Side-chain recognition between a nanobody and chorismate-pyruvate lyase

A surface that mixes histidines with aliphatic side chains poses a double problem: a binder must cover the nonpolar groups while satisfying rings that can donate or accept hydrogen bonds. Such a site, spread over helices, strands and loops, occurs on 4-hydroxybenzoate synthetase (chorismate-pyruvate lyase) from Micromonospora. The binder is a 120-residue nanobody (VHH).

Target sequence: MRDATGVALGARPPGDDVETLFTRHFVAQASRPVGLLDVPVGGLHPGHRCLLATDGMVSTTLEAYHLEPIAAQPVSQGDARLDATDAHWLAVPSAATAFRRRVALRGAVSDTLYVVAESLLVPSRLPAGFGDAIDRFPSGLGAALLASGIESRRELLWFGAGTVPDWYPVAAGRHALQRTYRVVHGGEPVALITESFL

Starting binder: QVQLQESGGGLVQAGGSLRLSCAASGSIGLILMMGWYRQAPGKQRELVAHSSIGGKTTYADSVKGRFTISRDNAKNTVYLQMNSLKPEDTAVYYCNADSLEITLGSAQYWGQGTQVTVSS

Backbone model:
Amino acid sequence: MRDATGVALGARPPGDDVETLFTRHFVAQASRPVGLLDVPVGGLHPGHRCLLATDGMVSTTLEAYHLEPIAAQPVSQGDARLDATDAHWLAVPSAATAFRRRVALRGAVSDTLYVVAESLLVPSRLPAGFGDAIDRFPSGLGAALLASGIESRRELLWFGAGTVPDWYPVAAGRHALQRTYRVVHGGEPVALITESFL
Amino acid sequence: QVQLQESGGGLVQAGGSLRLSCAASGSIGLILMMGWYRQAPGKQRELVAHSSIGGKTTYADSVKGRFTISRDNAKNTVYLQMNSLKPEDTAVYYCNADSLEITLGSAQYWGQGTQVTVSS
Repeated sequence: MRDATGVALGARPPGDDVETLFTRHFVAQASRPVGLLDVPVGGLHPGHRCLLATDGMVSTTLEAYHLEPIAAQPVSQGDARLDATDAHWLAVPSAATAFRRRVALRGAVSDTLYVVAESLLVPSRLPAGFGDAIDRFPSGLGAALLASGIESRRELLWFGAGTVPDWYPVAAGRHALQRTYRVVHGGEPVALITESFL
Repeated sequence: QVQLQESGGGLVQAGGSLRLSCAASGSIGLILMMGWYRQAPGKQRELVAHSSIGGKTTYADSVKGRFTISRDNAKNTVYLQMNSLKPEDTAVYYCNADSLEITLGSAQYWGQGTQVTVSS
């Protein structure tokens, strides 16, 4: 351990590089979707790295960075049949049904589009009516979870460079940083969330 | 701000070749994609080719086998080698890039375009 006069606090293991230092926080990076391309971590602005690696709400990080409220603009929601990959990460049977919610996160003052996000929720593991109630929270799912008081943690799965999904046609096909994480409550996944940062 | 400058367009006979270049300049964040679109008179702008970060390439079906996109990351420059040109390739060719921004998102940039004319 080094002191404050220029000596580093804590030692890095020999052989570690900055890619490993960052990527280790994403517990399933090797399982990332084929279309999600690796980015050089050293080429990311520190703000991007902080945004990708937060295990808190991205809306909070964006509010702190931009100093404006973040509001969720609903795009669509409803029951959706899961593909095998999504079912695996939600720890549910193949082809199970989840509640799918798609939103755009915007600055409430600037109207700047910051995020398009898709959440797959497992309603049986959440308070009754949670999916329908989420619309009452201006910043979306994260705010609804916080207000509910249920204990949860976010588990980062993977990140990379992908394209804005087709369900948001205004920006579809644009390249963006993306991440996917799970929300875990009582030891079980309750949500699988993919965010594209614009 | 990122600025994109195309070069290499011009008039060429059918069967000929041209090489387009596009250089990105300005305050440049990490560029996730550089590519080419084209627009012929009276038609919608269409994708020609993309080169994504990590070297993945995508081509429109109409140009596969004839056009090759390449990228020099050190120079933030993308190239489009156009071989076996046909009159239907006549269009304004636009350079396009998706770049990470300090706003913690990405932004899309377009060049001014360069005219390619293929005579029969």

All complexes described here are computer models, and the binding outcomes are predictions drawn from them, not measurements. Numbering runs sequentially along each chain, without an antibody scheme. Each step makes replacements in the parent, the best design up to that point.

Step 1. In p.Lys56Ile/p.Thr103Ser, the outgoing CDR2 lysine rests on target Leu37, while the CDR3 threonine lies against target His66 and hydrogen-bonds to it through the backbone. For predicted binding, the pair is detrimental, and the parent stays. Ile56 still reaches Leu37, and Ser103 keeps the hydrogen bond but loses the packing. The missing methyl group may explain this, although the lysine's lost charge could also matter.

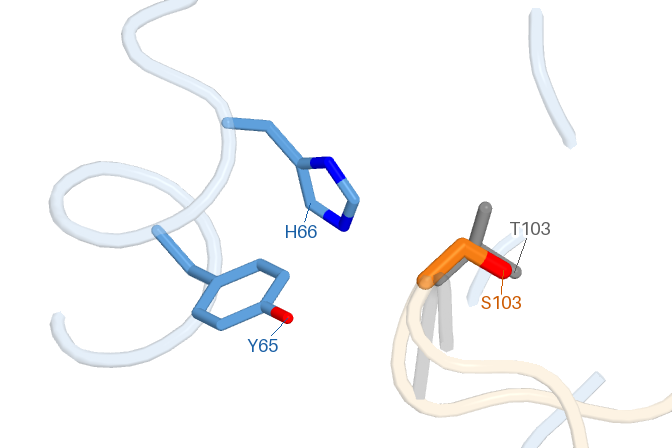
p.Thr103Ser beside target Tyr65 and His66, with the old side chain gray, the new one orange and target residues blue. In every panel, a dashed line is a polar contact in that particular model; some don't hold up in repeat predictions, and the text doesn't count them.

Step 2. The variant p.Leu32His/p.Ile53Met alters a CDR1 leucine touching target Ala161, His175 and Ala176, and a CDR2 isoleucine touching target Val39 and Pro40. Its predicted classification is strongly affinity-reducing, so it is dropped. The model cannot place this binder reliably. A polar ring may be ill suited to the alanines, or flexible methionine may fit less snugly than isoleucine.

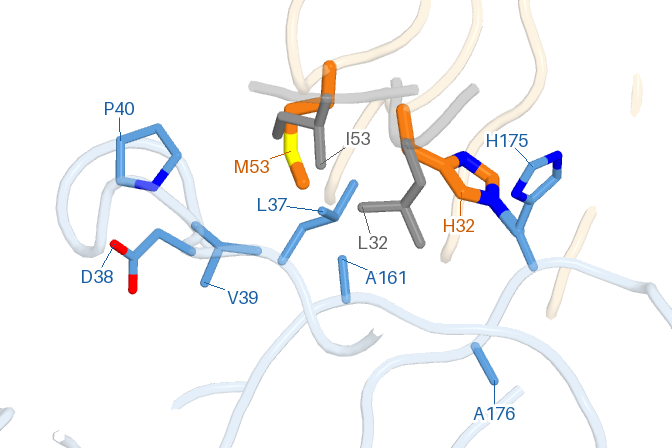
p.Leu32His/p.Ile53Met near target Val39, Pro40, Ala161, His175 and Ala176.

Step 3. With p.Leu104Ile/p.Gly105Ala, CDR3 exchanges a leucine seated among target Gly47, His48, Leu51 and Tyr65, and a glycine that grazes target His48, Phe197 and Leu198. The computed result is a large loss relative to the parent, which is retained. No dependable complex emerges. Both replacements add bulk close to the main chain, which plausibly restricts the shape of the loop.

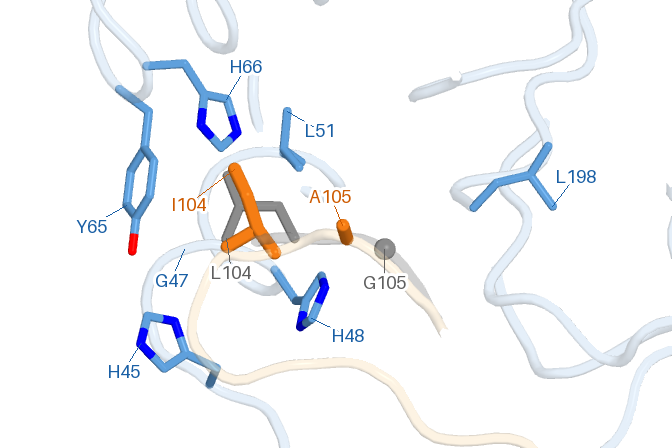
p.Leu104Ile/p.Gly105Ala among target Gly47, His48, Leu51, Tyr65 and Leu198.

Step 4. In p.Leu32Tyr/p.Ser52Tyr, tyrosines replace the leucine on target Ala161, His175 and Ala176 and the CDR2 serine that hydrogen-bonds to that same histidine. Predicted binding gets much worse, and the pair is discarded. The binder's placement is uncertain. Two large phenolic groups converging on His175 may crowd it or bury an unpartnered hydroxyl.

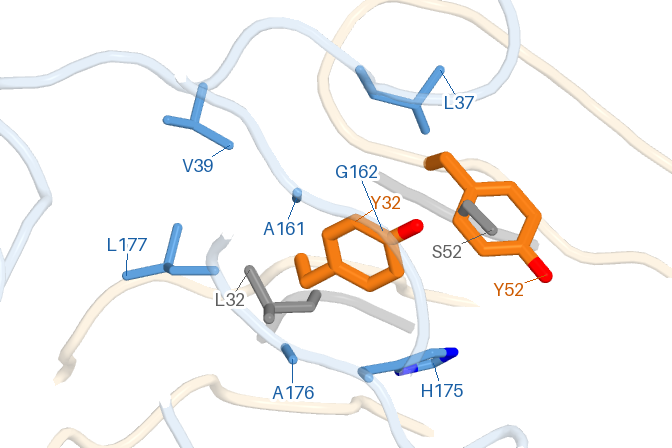
p.Leu32Tyr/p.Ser52Tyr near target Leu37, Ala161, His175 and Ala176.

Step 5. The pair p.Glu101Lys/p.Ile102Pro changes CDR3 residues whose backbones hydrogen-bond to target His48 and Tyr65, respectively; the isoleucine also leans on target His45. Predicted binding goes up, and this variant becomes the parent. Lys101 makes no lasting contact, and Pro102 only brushes His45. Elsewhere, binder Gly105 gains a backbone hydrogen bond to His48, Leu104 reaches target His66, and Ile53 reaches target Leu37. Binder Thr103 and Ser106 lose their bonds to target His66 and the His175 backbone. The benefit seems indirect, perhaps from proline stiffening the loop, though the charge reversal may contribute.

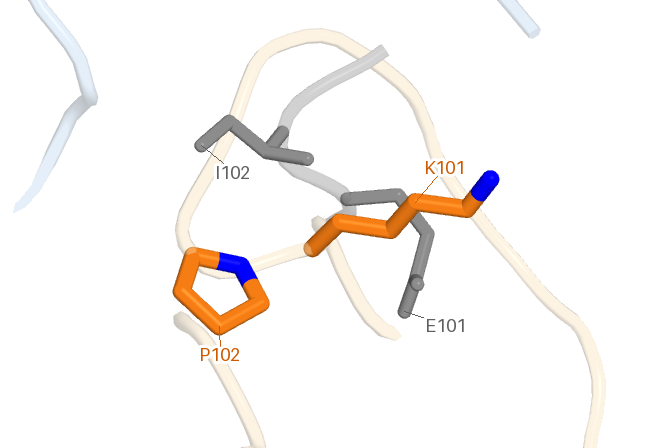
p.Glu101Lys/p.Ile102Pro with the old binder superimposed on the new pose, and no target residue near enough to draw.

Step 6. In p.Leu104His/p.Ser106Tyr, the outgoing leucine fits among target Gly47, His48, Leu51, Tyr65 and His66, and the serine touches target Leu198. With both included, the binder is expected to underperform the parent badly, and neither is kept. No credible arrangement is found. Histidine may be too polar for the leucine's helical recess, and tyrosine too large for the serine's place.

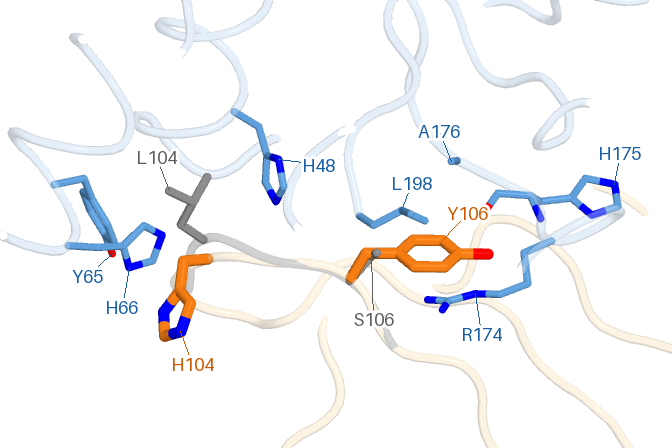
p.Leu104His/p.Ser106Tyr superimposed on the parent's pose, near target His48, Tyr65, His66 and Leu198.

Step 7. The variant p.Leu32Tyr/p.Ala107Leu replaces the leucine now resting on target His175 and Ala176, and a CDR3 alanine at the fringe of target Arg174. For predicted binding, this is severely detrimental, and the parent stands. The model gives no trustworthy placement. Tyr32 has now accompanied two large losses, which casts suspicion on it without isolating it.

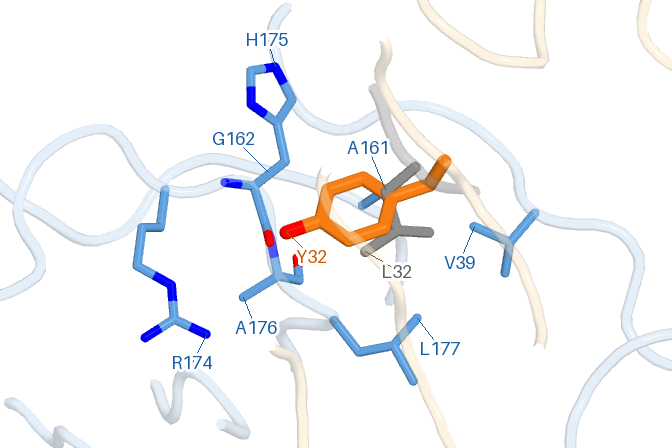
p.Leu32Tyr superimposed on the parent's pose, near target Ala161, His175, Ala176 and Leu177.

Step 8. In p.Leu32Gly/p.Ala107Ser, the same leucine on target His175 and Ala176 loses its side chain, and the alanine near target Arg174 gains a hydroxyl. The pair is classed as strongly affinity-reducing in the prediction and is set aside. Its complex is poorly defined. Glycine probably leaves a gap against the target strand, though the serine's share is unknown.

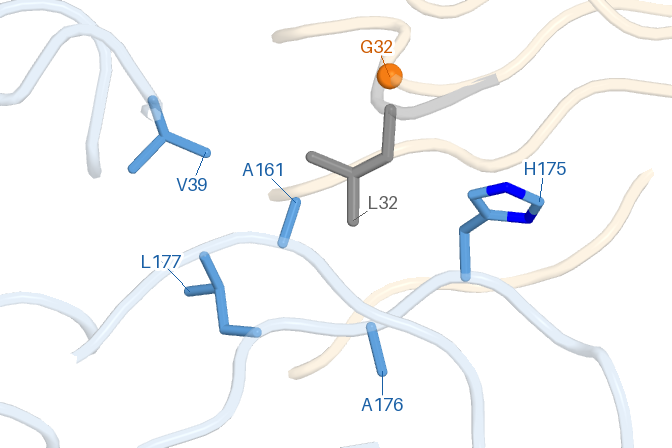
p.Leu32Gly superimposed on the parent's pose, near target Ala161, His175 and Ala176.

Step 9. The replacements p.Pro102Leu/p.Ser106Lys remove the proline skimming target His45 and the serine against target Leu198. Modeled binding shows a large loss against the parent, which remains in place. No reliable complex forms in the model. Leucine would relax the proline's constraint, while lysine brings a positive charge near target Arg174; either could unsettle the loop.

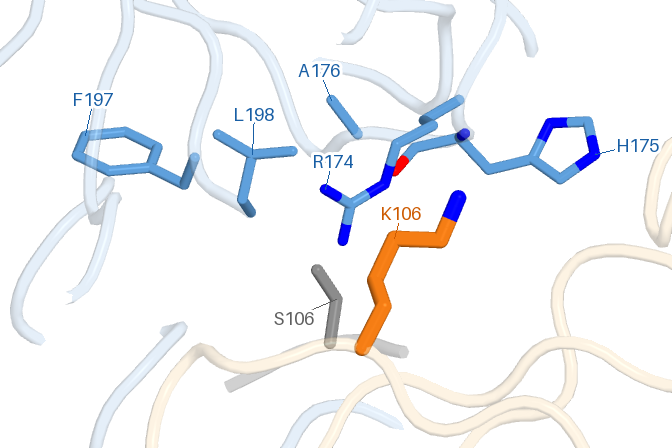
p.Ser106Lys near target Arg174, His175, Phe197 and Leu198.

Step 10. In p.Met33Asn/p.Thr103Tyr, the outgoing CDR1 methionine lies on target His175, and the threonine only skirts target His45, His48 and Tyr65. Predicted binding gets far worse, so both are dropped. The binder's position is left in doubt. Short, polar asparagine may cover His175 poorly, or tyrosine may lack room beside the helices.

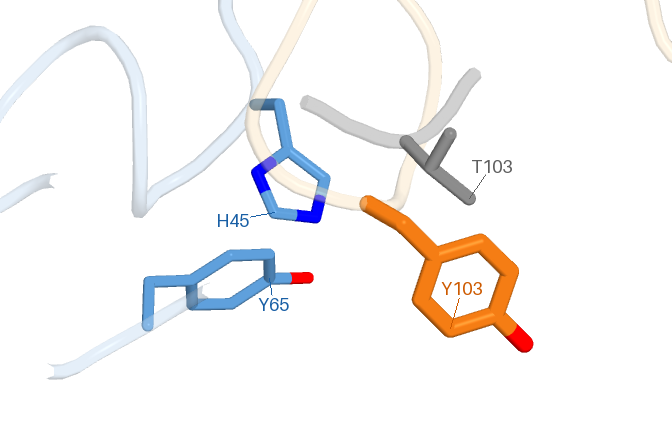
p.Thr103Tyr beside target His45 and Tyr65.

Step 11. The pair p.Pro102Asn/p.Ser106Arg again alters the proline near target His45 and the serine on target Leu198. Predicted binding goes sharply down, leaving the parent unchanged. No convincing placement results. As in step 9, loss of the proline coincides with a long cation at binder position 106, so the two explanations remain entangled.

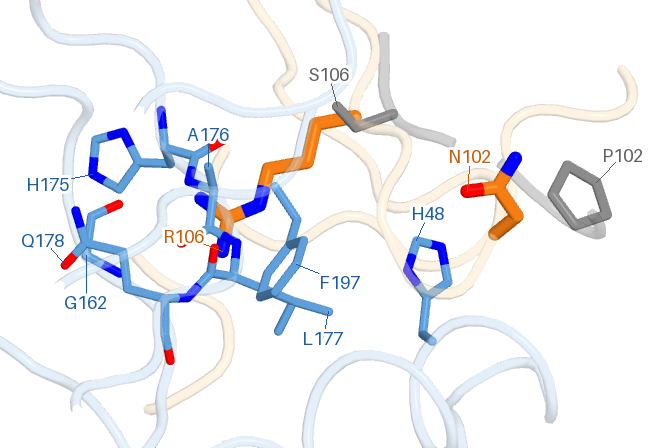
p.Pro102Asn/p.Ser106Arg superimposed on the parent's pose, near target His48, His175, Leu177 and Phe197.

Step 12. With p.Ser52Phe/p.Leu100Phe, aromatic rings replace the serine bonded to target His175 and the CDR3 leucine touching target His48 and Leu177. A binder carrying both is predicted to underperform the parent and is not adopted. Phe52 meets target Leu37 and His175 without a hydrogen bond, and Phe100 extends its contacts to target Leu44, Ala161 and Ala176. Binder Leu30 gains target Gly43 and Leu44, but Leu32 shifts from Ala176 to Ala161, and Ile53 leaves target Leu37 and Val39. The added bulk apparently displaces useful packing, and the lost bond may cost more.

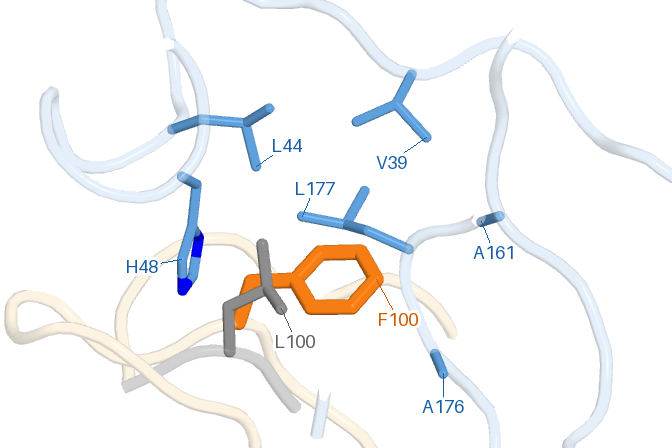
p.Leu100Phe among target Leu44, His48, Ala161, Ala176 and Leu177.

Step 13. The variant p.Leu32Ile/p.Thr103Asn changes the leucine on target His175 and Ala176 and the threonine lightly touching target His45, His48 and Tyr65. For computed binding, it is detrimental, and the parent stays. Asn103 remains peripheral, while Ile32 trades Ala176 for target Ala161. Binder Ser52 gains target Leu37, but Ile53, Leu100 and Leu104 lose target Val39, His48 and His66, respectively. Isoleucine's different branching may shift how the whole binder sits.

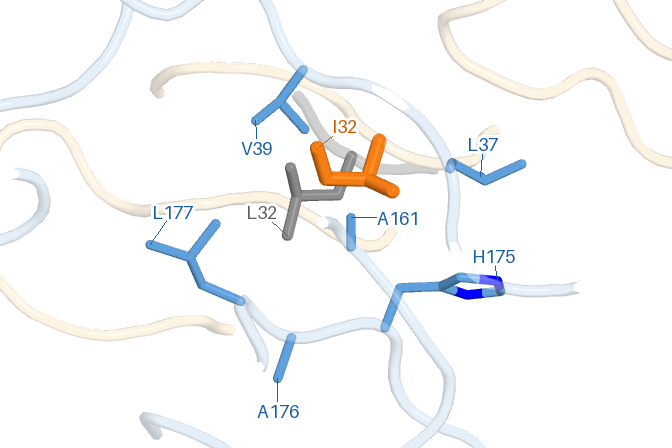
p.Leu32Ile near target Ala161, His175 and Ala176.

Step 14. In p.Met33Gln/p.Leu104Thr, polar residues replace the methionine on target His175 and the leucine among target Gly47, His48, Leu51, Tyr65 and His66. The predicted classification is strongly affinity-reducing, and the variant is dropped. Gln33 keeps its contact and adds a hydrogen bond to His175; Thr104 bonds to His66 but no longer reaches His48. Binder Ser106 leaves target Leu198 for a bond to the His175 backbone. The new bonds probably cannot repay the lost hydrophobic burial.

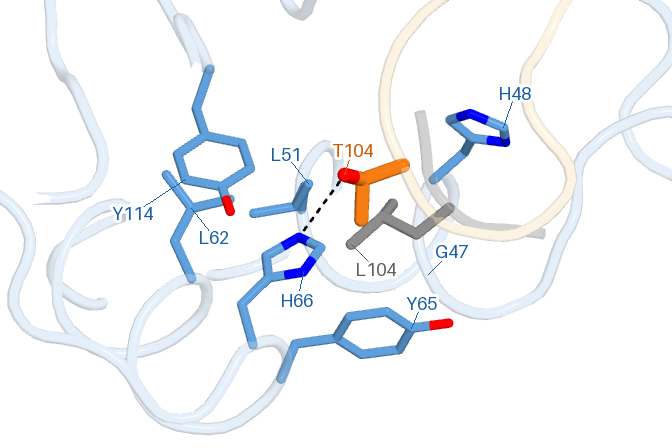
p.Leu104Thr among target Gly47, His48, Leu51, Tyr65 and His66.

Step 15. The pair p.Leu30Met/p.Ser52Gln lengthens a CDR1 leucine touching target Pro40 and the serine bonded to target His175. The modeled result is a gain over the parent, and this variant takes its place. Met30 spans target Pro40, Gly43 and Leu44. Gln52 keeps the hydrogen bond while also lying against His175 and target Leu37, although binder Leu100 loses target His48. Both flexible side chains seem to extend coverage without sacrificing their original contacts, but their contributions cannot be separated.

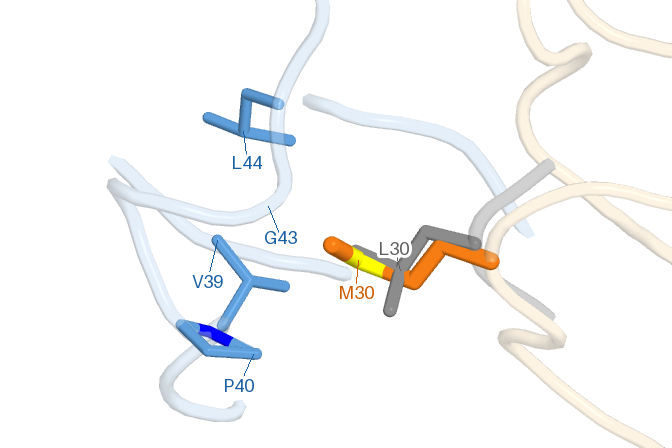
p.Leu30Met beside target Val39, Pro40, Gly43 and Leu44.

Step 16. In p.His50Arg/p.Gly105Asn, the outgoing CDR2 histidine scarcely meets target His175, and the glycine's backbone bonds to target His48. Predicted binding goes down in the manner of a plain loss, and the parent is kept. Arg50 settles against His175, while Asn105 gives up the bond and touches target Tyr114 and Leu198. Binder Leu100 regains His48, and Lys101 and Pro102 form backbone bonds to His48 and target Tyr65. This partial return to the starting pattern suggests that glycine supports the loop shape of step 5, though the arginine may also be costly.

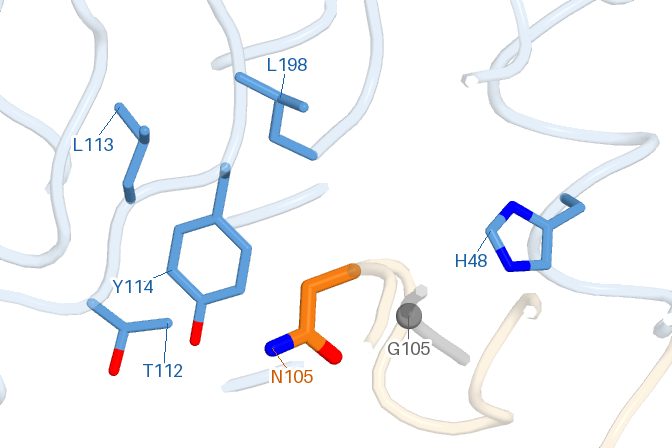
p.Gly105Asn near target His48, Tyr114 and Leu198.

Step 17. The variant p.Leu32Phe/p.Ser106Asn replaces the leucine on target His175 and Ala176, and the serine that touches target Leu198 and now bonds to target Arg174. Predicted binding goes down, so the parent stays. Phe32 adds target Ala161 and Leu177. Asn106 keeps Leu198 and bonds to the backbones of target His175 and Phe197 instead of Arg174. Binder Asp98 gains a salt bridge with Arg174 and Leu100 regains target His48, while Gln52 stops packing against His175. These largely richer contacts do not explain the loss.

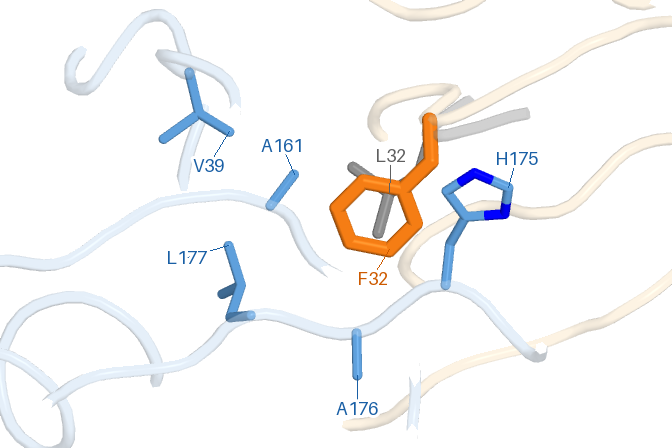
p.Leu32Phe near target Ala161, His175, Ala176 and Leu177.

The best design overall comes from step 15 and carries p.Leu30Met/p.Ser52Gln/p.Glu101Lys/p.Ile102Pro. It is predicted to bind better than the starting nanobody, with moderate confidence in the modeled interface.

Final binder: QVQLQESGGGLVQAGGSLRLSCAASGSIGMILMMGWYRQAPGKQRELVAHSQIGGKTTYADSVKGRFTISRDNAKNTVYLQMNSLKPEDTAVYYCNADSLKPTLGSAQYWGQGTQVTVSS

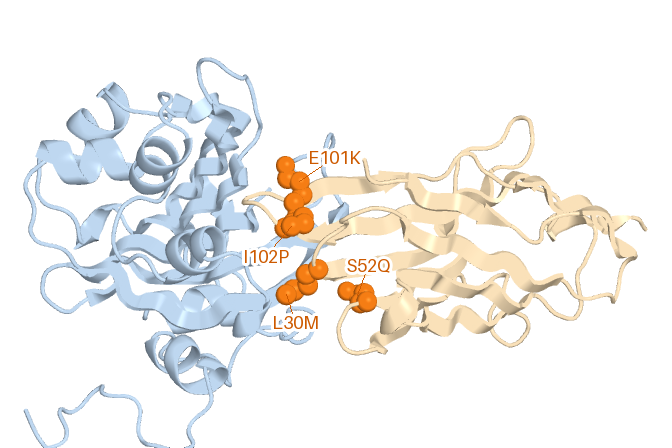
The final complex, with the target pale blue, the binder pale orange and the side chains that differ from the start shown as orange spheres.

The predictions favor a binder that surrounds target His175 with both nonpolar cover, from Leu32 and Met33, and hydrogen bonds, from Gln52 and Asp98. They also favor leucine at binder position 104, in the recess formed by target Gly47, His48, Leu51 and Tyr65. Medium-sized hydrophobic side chains complete the surface: Met30 on target Pro40, Gly43 and Leu44, Ile53 on target Leu37 and Val39, and Leu100 on target Leu177. In CDR3, the preferred arrangement combines Lys101 and Pro102 with Gly105, whose backbone bonds to target His48, and a small Ser106 between target Arg174 and Leu198.

The predictions disfavor every tested departure from leucine at binder positions 32 and 104, aromatic rings at 52 and 100, polar amides at 33, side chains at 105, and bulky or cationic residues at 106. Because all replacements come in pairs, these preferences remain inferences. Across them, extra contacts or hydrogen bonds alone do not secure better predicted binding; the models favor additions that leave the central leucines and the bonds to target His175 in place.